The starting design is an 80-residue minibinder against a recombinase family protein from Streptomyces.

Target sequence, possibly a single domain: MATSTLPKAVAFLRVAPQDTDKLTAAQEKLFTQYAERHGFDLRHIEFESESTVNVSRIGQVIGEHKAQHFLVLSMQNVTTHAVIADALEQAIMLGSGAEIHEVETEEPNSR

Starting design: MTAEEYEAYLEKFIRQYGETKNPVVKAVLTMGIGIAARMAVLAEKGLAEPEEAQSSKEYVEQGDQVVDMQIKIDAARANN

Folding the sequences together gives this model.
């Protein structure tokens, strides 16, 4: 297959200063395994290492890759503030239509 | 973040609260108003603890971004 026809996905990973390269690599593997399991074409993993996350960048990344699926470890990894997380989920869904997947939570498809 | 920066966020959030009808945006702004008002006082007095200062800075900056995003989305959808 010269080009992918699978649904496009992007991932977003907030990396803390204390995180090791091994931890980050394991987290990336969670995204690639999730995408493989669900039949997604994982186009990009966006990394955020700033202490203040740039949540507007998430909308840009989804739009740039025309992603139908947005993968995170959990919304708490994106922002520790639940009210912000709720508003961000609404903005992603209404602005792009992307479905949000939290790959670290108790997944119904984890087998 | 300085007291002046928190005061600027406070003024913006109060204005946006009066302009929006979106309950999700109002919830972000309600908490943001409370945080910005409290932290402006604590920052001016030098009494903010480091963890609270970091968390509050994150909230007001992230809240500002997501509110701006959602207001633009709401405006675009109202024109359809």
């Amino acid at each position: 297959m010269a080009t992918s026809t699978l649904p496009k996905a992007v991932a977003f990973l907030r990396v803390a200063p204390q995180d090791t390269d091994k931890l980050t690599a394991a987290q990336e593997k969670l995204f690639t395994q999730y995408a493989e399991r669900h039949g997604f074409d994982l186009r990009h993993i966006e990394f955020e290492s700033e202490s203040t996350v740039n949540v507007s960048r998430i909308g840009q990344v989804i739009g740039e890759h025309k992603a139908q699926h947005f993968l995170v470890l959990s919304m708490q990894n994106v922002t520790t503030h639940a009210v912000i997380a709720d508003a961000l989920e609404q903005a992603i869904m209404l602005g792009s239509g992307a479905e949000i997947h939290e790959v670290e939570t108790e997944e119904p498809n984890s087998r | 973040m300085t007291a002046e920066e928190y005061e600027a966020y406070l003024e913006k959030f109060i204005r946006q609260y009066g302009e929006t009808k979106n309950p999700v945006v109002k919830a972000v702004l309600t908490m943001g108003i409370g945080i910005a008002a409290r932290m402006a006082v604590l920052a001016e007095k030098g009494l903010a603890e480091p963890e609270e200062a970091q968390s509050s800075k994150e909230y007001v900056e992230q809240g500002d971004q997501v509110v701006d995003m959602q207001i633009k989305i709401d405006a675009a959808r109202a024109n359809n």

The binder lays its third helix across the target. The early turns meet a polar loop region around the target's Thr52, Thr79 and His81, while the later turns follow a greasier helix running from Val83 to Gly95. The binder's second helix rests against that same target helix. Every structure here, like every reported effect on binding, is a computational estimate rather than a measurement.

Round 1 scores Y59F with A75E. The binder's Tyr59 rests on the target's His81 and Ile84, while its Ala75 has no steady partner. The predicted verdict is neutral, so the starting design stays. Phenylalanine keeps both contacts, suggesting that the hydroxyl is dispensable.

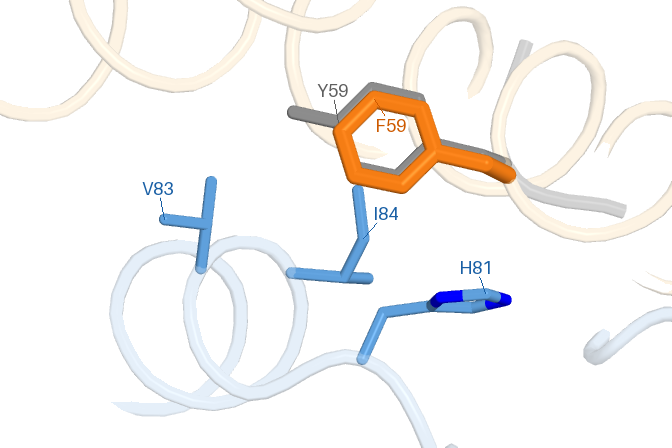
Y59F beside target His81, Val83 and Ile84, with the old side chain gray, the new one orange and the target's residues blue. Each close-up shows one of several predicted models, with close polar atoms joined by dashes; the description keeps to bonds found in a majority of the models.

Round 2 pairs Y59I, at that same ring, with Q54S, where glutamine grazes target Ser51 and Thr52. This binder is expected to bind less avidly than the start. Serine finds no partner, and isoleucine keeps target His81 but loses Ile84. The missing ring may matter, though either change could be responsible.

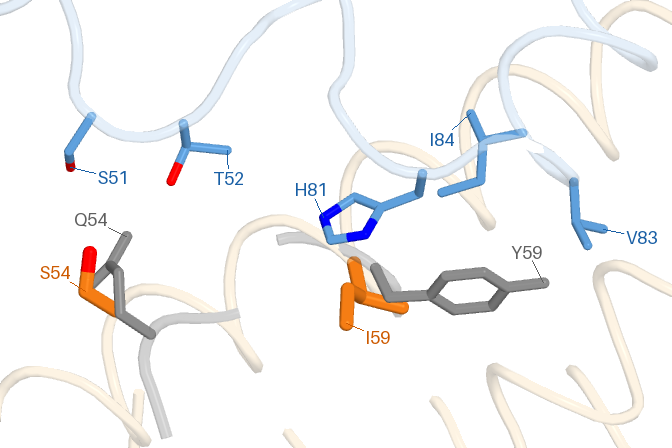
Y59I and Q54S with target Ser51, Thr52, His81 and Ile84.

Round 3 changes that lightly engaged glutamine alone, with Q54V. Against the start, it ranks far lower for predicted binding and has no reliable placement. Valine's branched side chain may suit the helix poorly, but the contacts don't explain so large a drop.

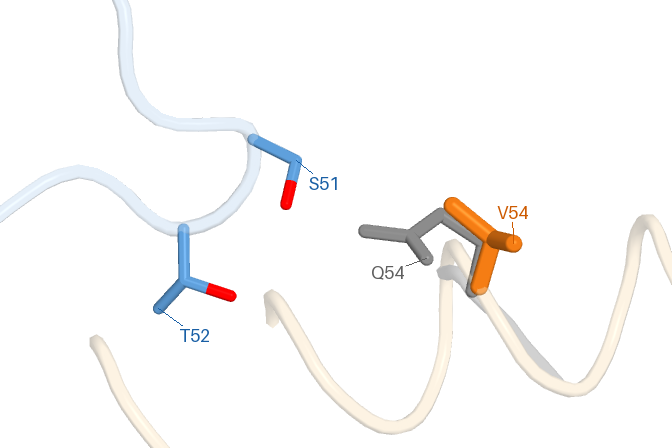
Q54V overlaid on the earlier pose, near target Ser51 and Thr52.

Round 4 tries Q62D, where glutamine hydrogen-bonds to target Thr79 and leans on Ile84. By prediction, the variant may well bind far less tightly than the start. Its position becomes uncertain, perhaps because aspartate brings a charge into the interface without the reach to satisfy it.

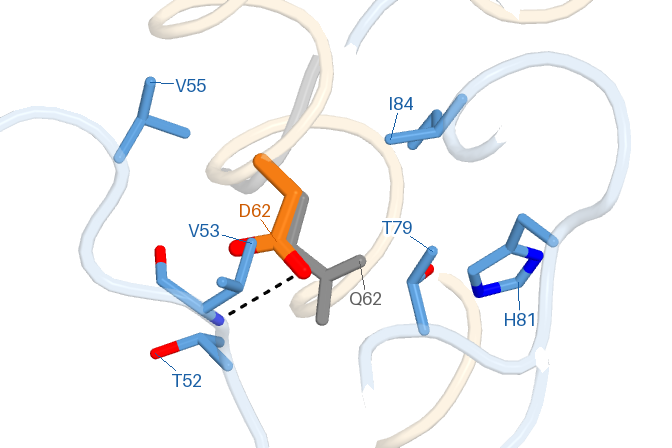
Q62D among target Thr52, Val53, Thr79 and Ile84.

In round 5, S55G alters a serine whose backbone hydrogen-bonds to target His81. Introduce it and you get a steep decline in predicted binding. No convincing arrangement emerges, possibly because flexible glycine loosens the helix.

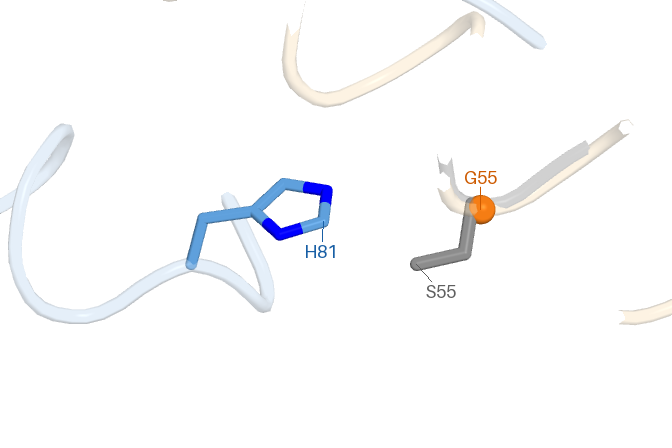
S55G overlaid on the earlier pose, beside target His81.

Round 6 scores Y59R with Q65R. Along with the ring on target His81 and Ile84, this replaces a glutamine that touches target Asn54 and Val55 and hydrogen-bonds to the backbone of Val55 and Ser56. The computed verdict is neutral, and neither change is kept. The binder sits differently, with neither arginine steadily engaged, so the tie says little about whether the original site accepts them.

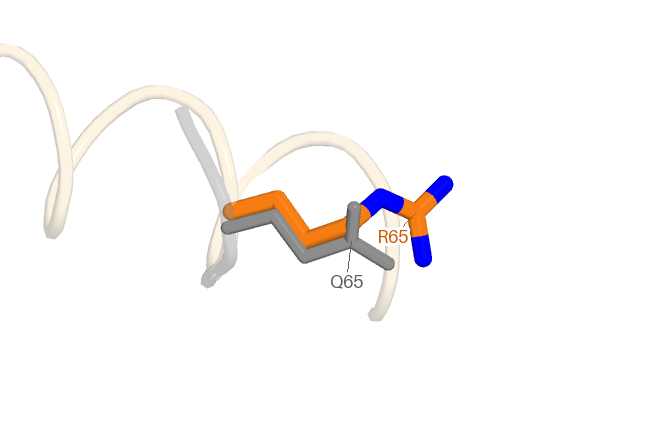
Q65R with the old binder superimposed and no target residue in drawing range.

Round 7 makes G63V, where glycine just brushes target Ile84. This binder is expected to bind far less avidly than the start. It cannot be placed with confidence, and a plausible reason is that valine has no room here.

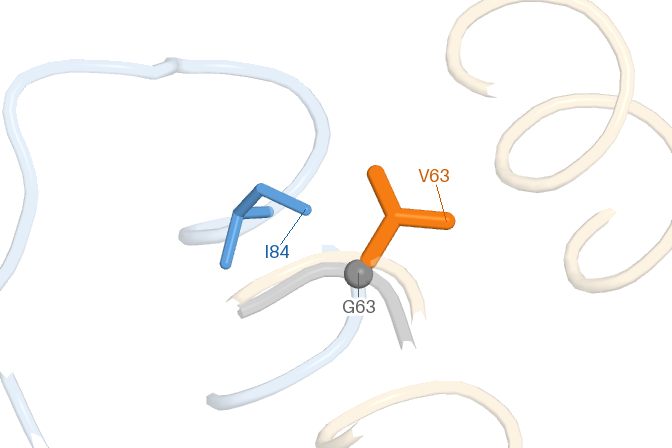
G63V overlaid on the earlier pose, next to target Ile84.

Round 8 brings R77L to an arginine lying against target Leu94. Compared with the start, it ranks about equally for predicted binding and is set aside. Leucine makes no lasting contact, and binder Ser55 loses its bond to target His81, so neither interaction looks essential.

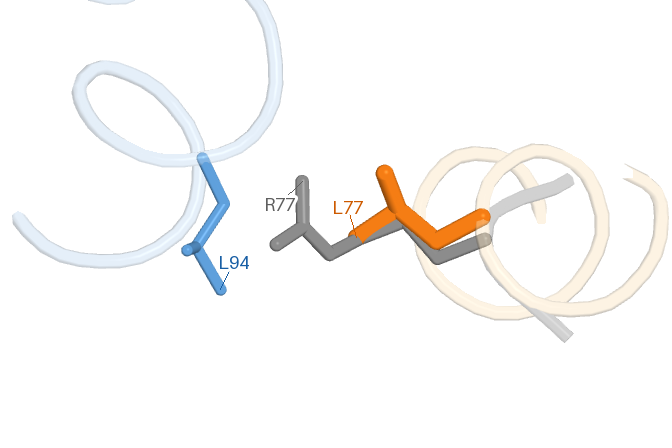
R77L near target Leu94.

Round 9 moves to the second helix with M31I, where methionine touches target Val83. The modelled variant may well bind as tightly as the start, which remains the best design so far. Isoleucine preserves that contact. Binder Ser55 again loses its bond, and binder Glu58 its salt bridge to target Arg14, apparently at little cost.

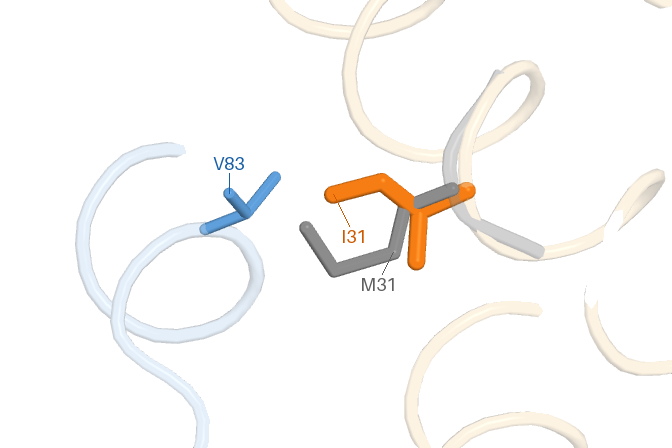
M31I beside target Val83.

Round 10 combines S55R and Q65I, replacing the residues bonded to target His81 and to the backbone of Val55 and Ser56. The result is a large decline in predicted binding. With no dependable pose, the blame cannot be divided between them.

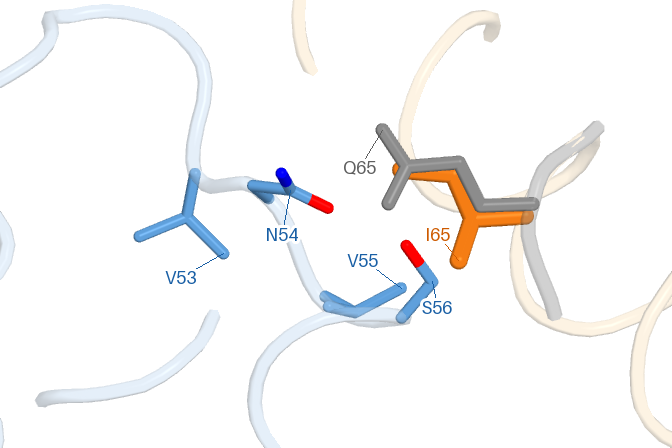
Q65I overlaid on the earlier pose, with target Val53 through Ser56.

Round 11 scores E61I with Q70H. The glutamate touches and hydrogen-bonds to target Thr52, while the glutamine sits on target Ala91 and bonds to its backbone. The predicted verdict is a heavy loss. The binder's placement is unclear, and disturbing either bond could contribute.

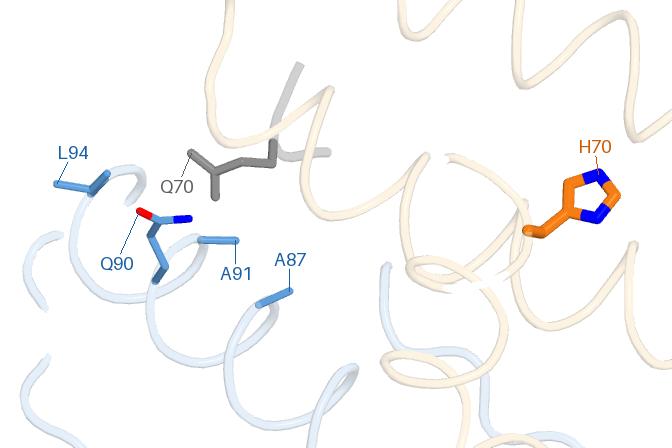
Q70H overlaid on the earlier pose, with target Ala87, Gln90, Ala91 and Leu94.

Round 12 revisits the glutamine on target Thr79 and Ile84 with Q62E. This binder is expected to bind more avidly than the start and becomes the best design so far. Glutamate keeps both partners, adds packing against target Thr52 and Val53, and hydrogen-bonds to the Val53 backbone. One carbon longer than aspartate, it probably has the reach to put its carboxylate to use. Nearby, binder Gln54 bonds to target Ser51, binder Glu58 trades target Arg14 for Ser51 and His81, and binder Ser55 gives up its bond.

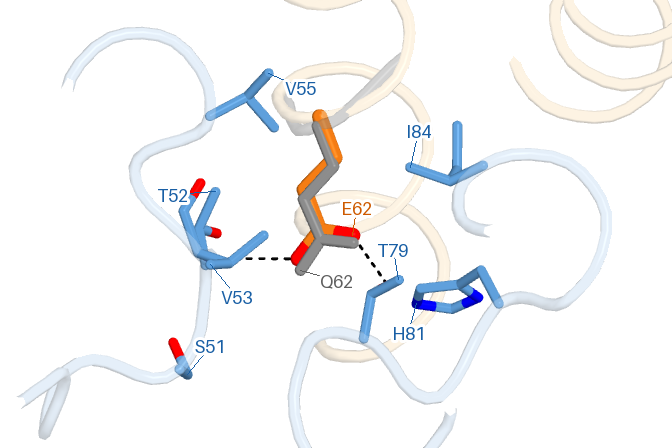
Q62E among target Thr52, Val53, Thr79 and Ile84.

Round 13 adds Q65L to that design, in which the glutamine rests on target Val55 and bonds to the backbone of Val53, Val55 and Ser56. Against the best design so far, it ranks far lower for predicted binding. No trustworthy pose remains, likely because leucine's side chain cannot form the hydrogen bonds that support this arrangement.

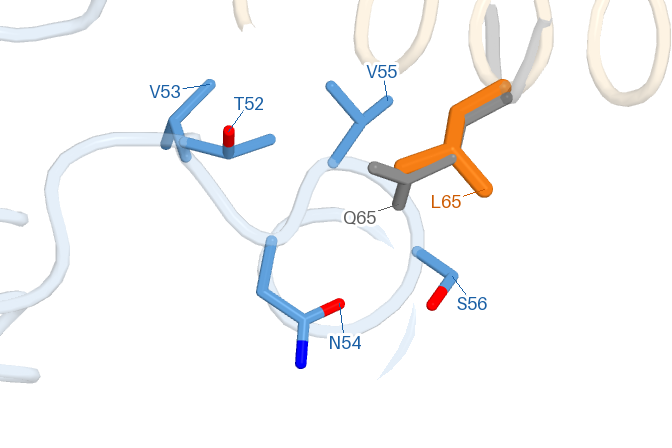
Q65L overlaid on the earlier pose, with target Thr52 through Ser56.

Round 14 tries E62M on the glutamate bonded to target Val53 and Thr79. By prediction, it may well bind less tightly than the best design so far. Methionine fits against target Val53, Thr79 and Ile84 but makes neither hydrogen bond, suggesting that filling the space is only part of the job. Glutamate stays.

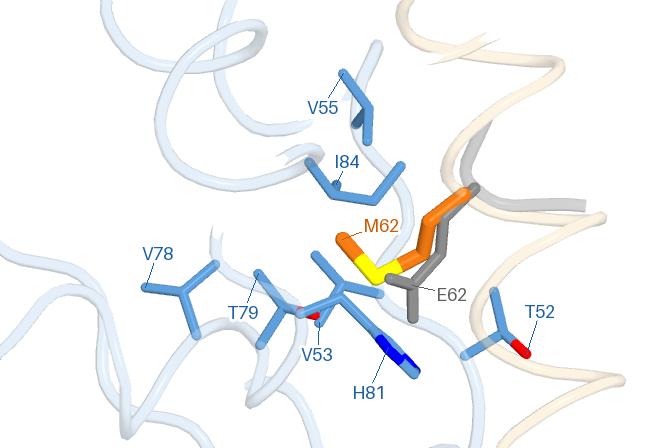
E62M among target Val53, Thr79, His81 and Ile84.

Round 15 joins A27M, at an alanine just within reach of target Val83, with Y59F, at the ring on target His81 and Ile84. Introduce both and predicted binding improves, so both are carried forward. Methionine settles against target Val83, phenylalanine keeps the ring's partners, and binder Glu58 gains packing on target His81. Better cover for the valine is a tempting explanation, but neither change is tested alone.

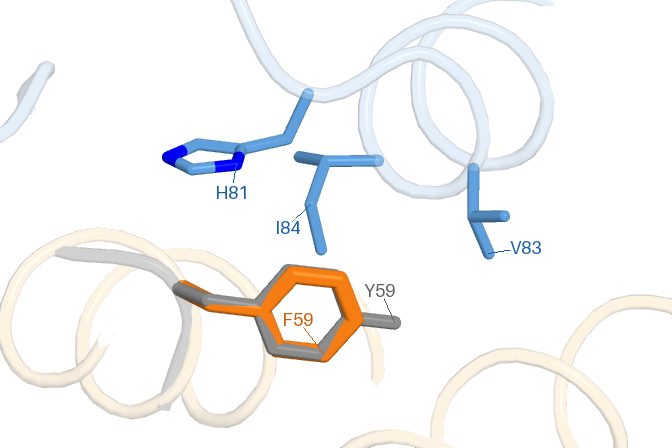
Y59F with target His81, Val83 and Ile84.

Round 16 scores Q70W, replacing the glutamine that touches and bonds to target Ala91. The computed verdict is a gain, and the change is kept. Tryptophan spreads over target Gln90, Ala91 and Leu94 and hydrogen-bonds to the backbone of Ala87. Binder Val24 and Ile73 cede their contacts with target Gln90 and Leu94. The target's small alanines probably leave room for a broad ring that can still donate a hydrogen bond.

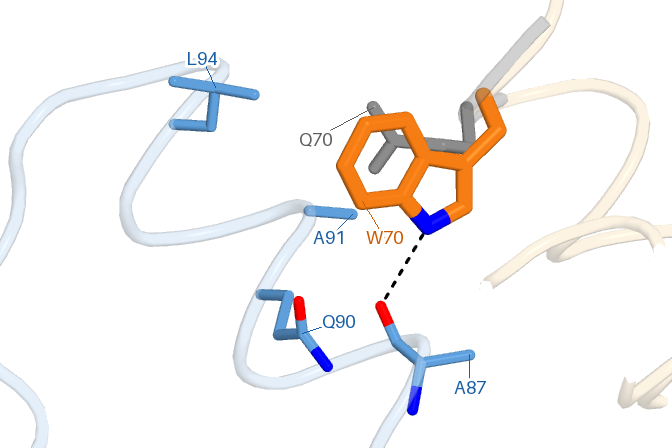
Q70W with target Ala87, Gln90, Ala91 and Leu94.

Round 17 makes I73H, where isoleucine covers target Ala91 and Gly95. This binder is expected to bind far less avidly than the best design so far. Histidine touches target Leu94 and Gly95 but leaves Ala91, and its polar ring likely matches this nonpolar patch poorly.

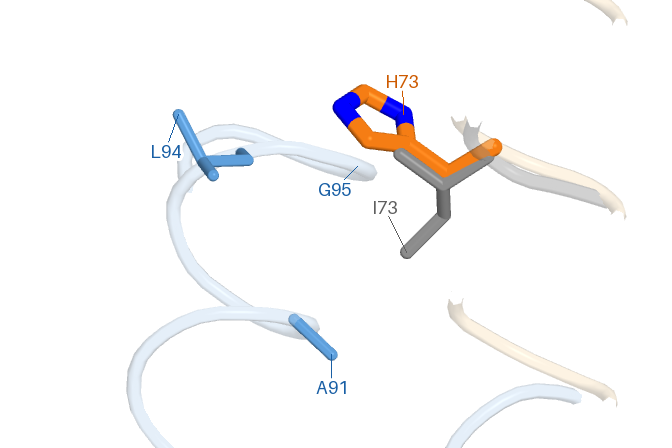
I73H beside target Ala91, Leu94 and Gly95.

Round 18 pairs E58Y with F59Y. The glutamate touches target Ser51 and bonds to His81, while the phenylalanine lies against target His81, Val83 and Ile84. Set against the best design so far, the variant ranks far lower for predicted binding. The binder shifts to another pose with neither tyrosine steadily engaged. Since earlier designs accommodate Tyr59, E58Y is the likelier cause, though it is not isolated.

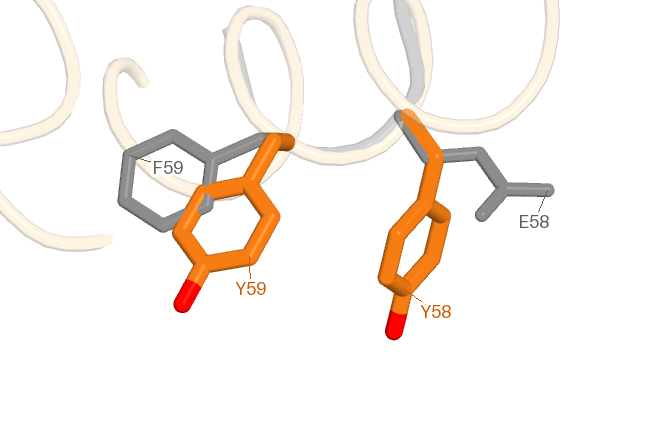
E58Y and F59Y with the old binder superimposed and no target residue in drawing range.

The best design overall comes from round 16 and carries A27M, Y59F, Q62E and Q70W. Its predicted binding is far better than the start's, and its interface is modelled with confidence.

Final design: MTAEEYEAYLEKFIRQYGETKNPVVKMVLTMGIGIAARMAVLAEKGLAEPEEAQSSKEFVEEGDQVVDMWIKIDAARANN

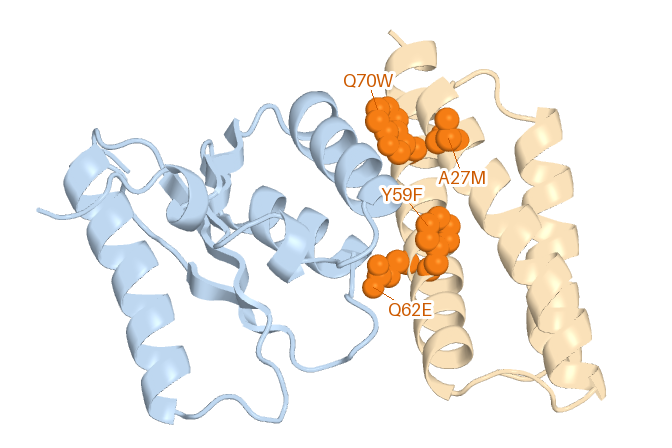
The final complex, with the target pale blue, the binder pale orange and the side chains that differ from the start as orange spheres.

The predictions favor a binder helix that is polar where it meets the target's loops and hydrophobic farther along. On the polar side, they favor Glu62 reaching target Thr79 and the Val53 backbone, and Gln65 bonding to the target backbone at Val53, Val55 and Ser56. Binder Gln54, Glu58 and Glu61 add hydrogen bonds to target Ser51, His81 and Thr52, respectively.

Along the target's helix, they favor an aromatic ring at binder position 59, tryptophan at 70 and isoleucine at 73, with the binder's Val66 and Met69 filling in between and its second helix covering target Val83 with nonpolar side chains. In the binder, they argue against a shortened or nonpolar side chain at 62, an aliphatic one at 65, valine at 54 or 63, glycine at 55 and histidine at 73.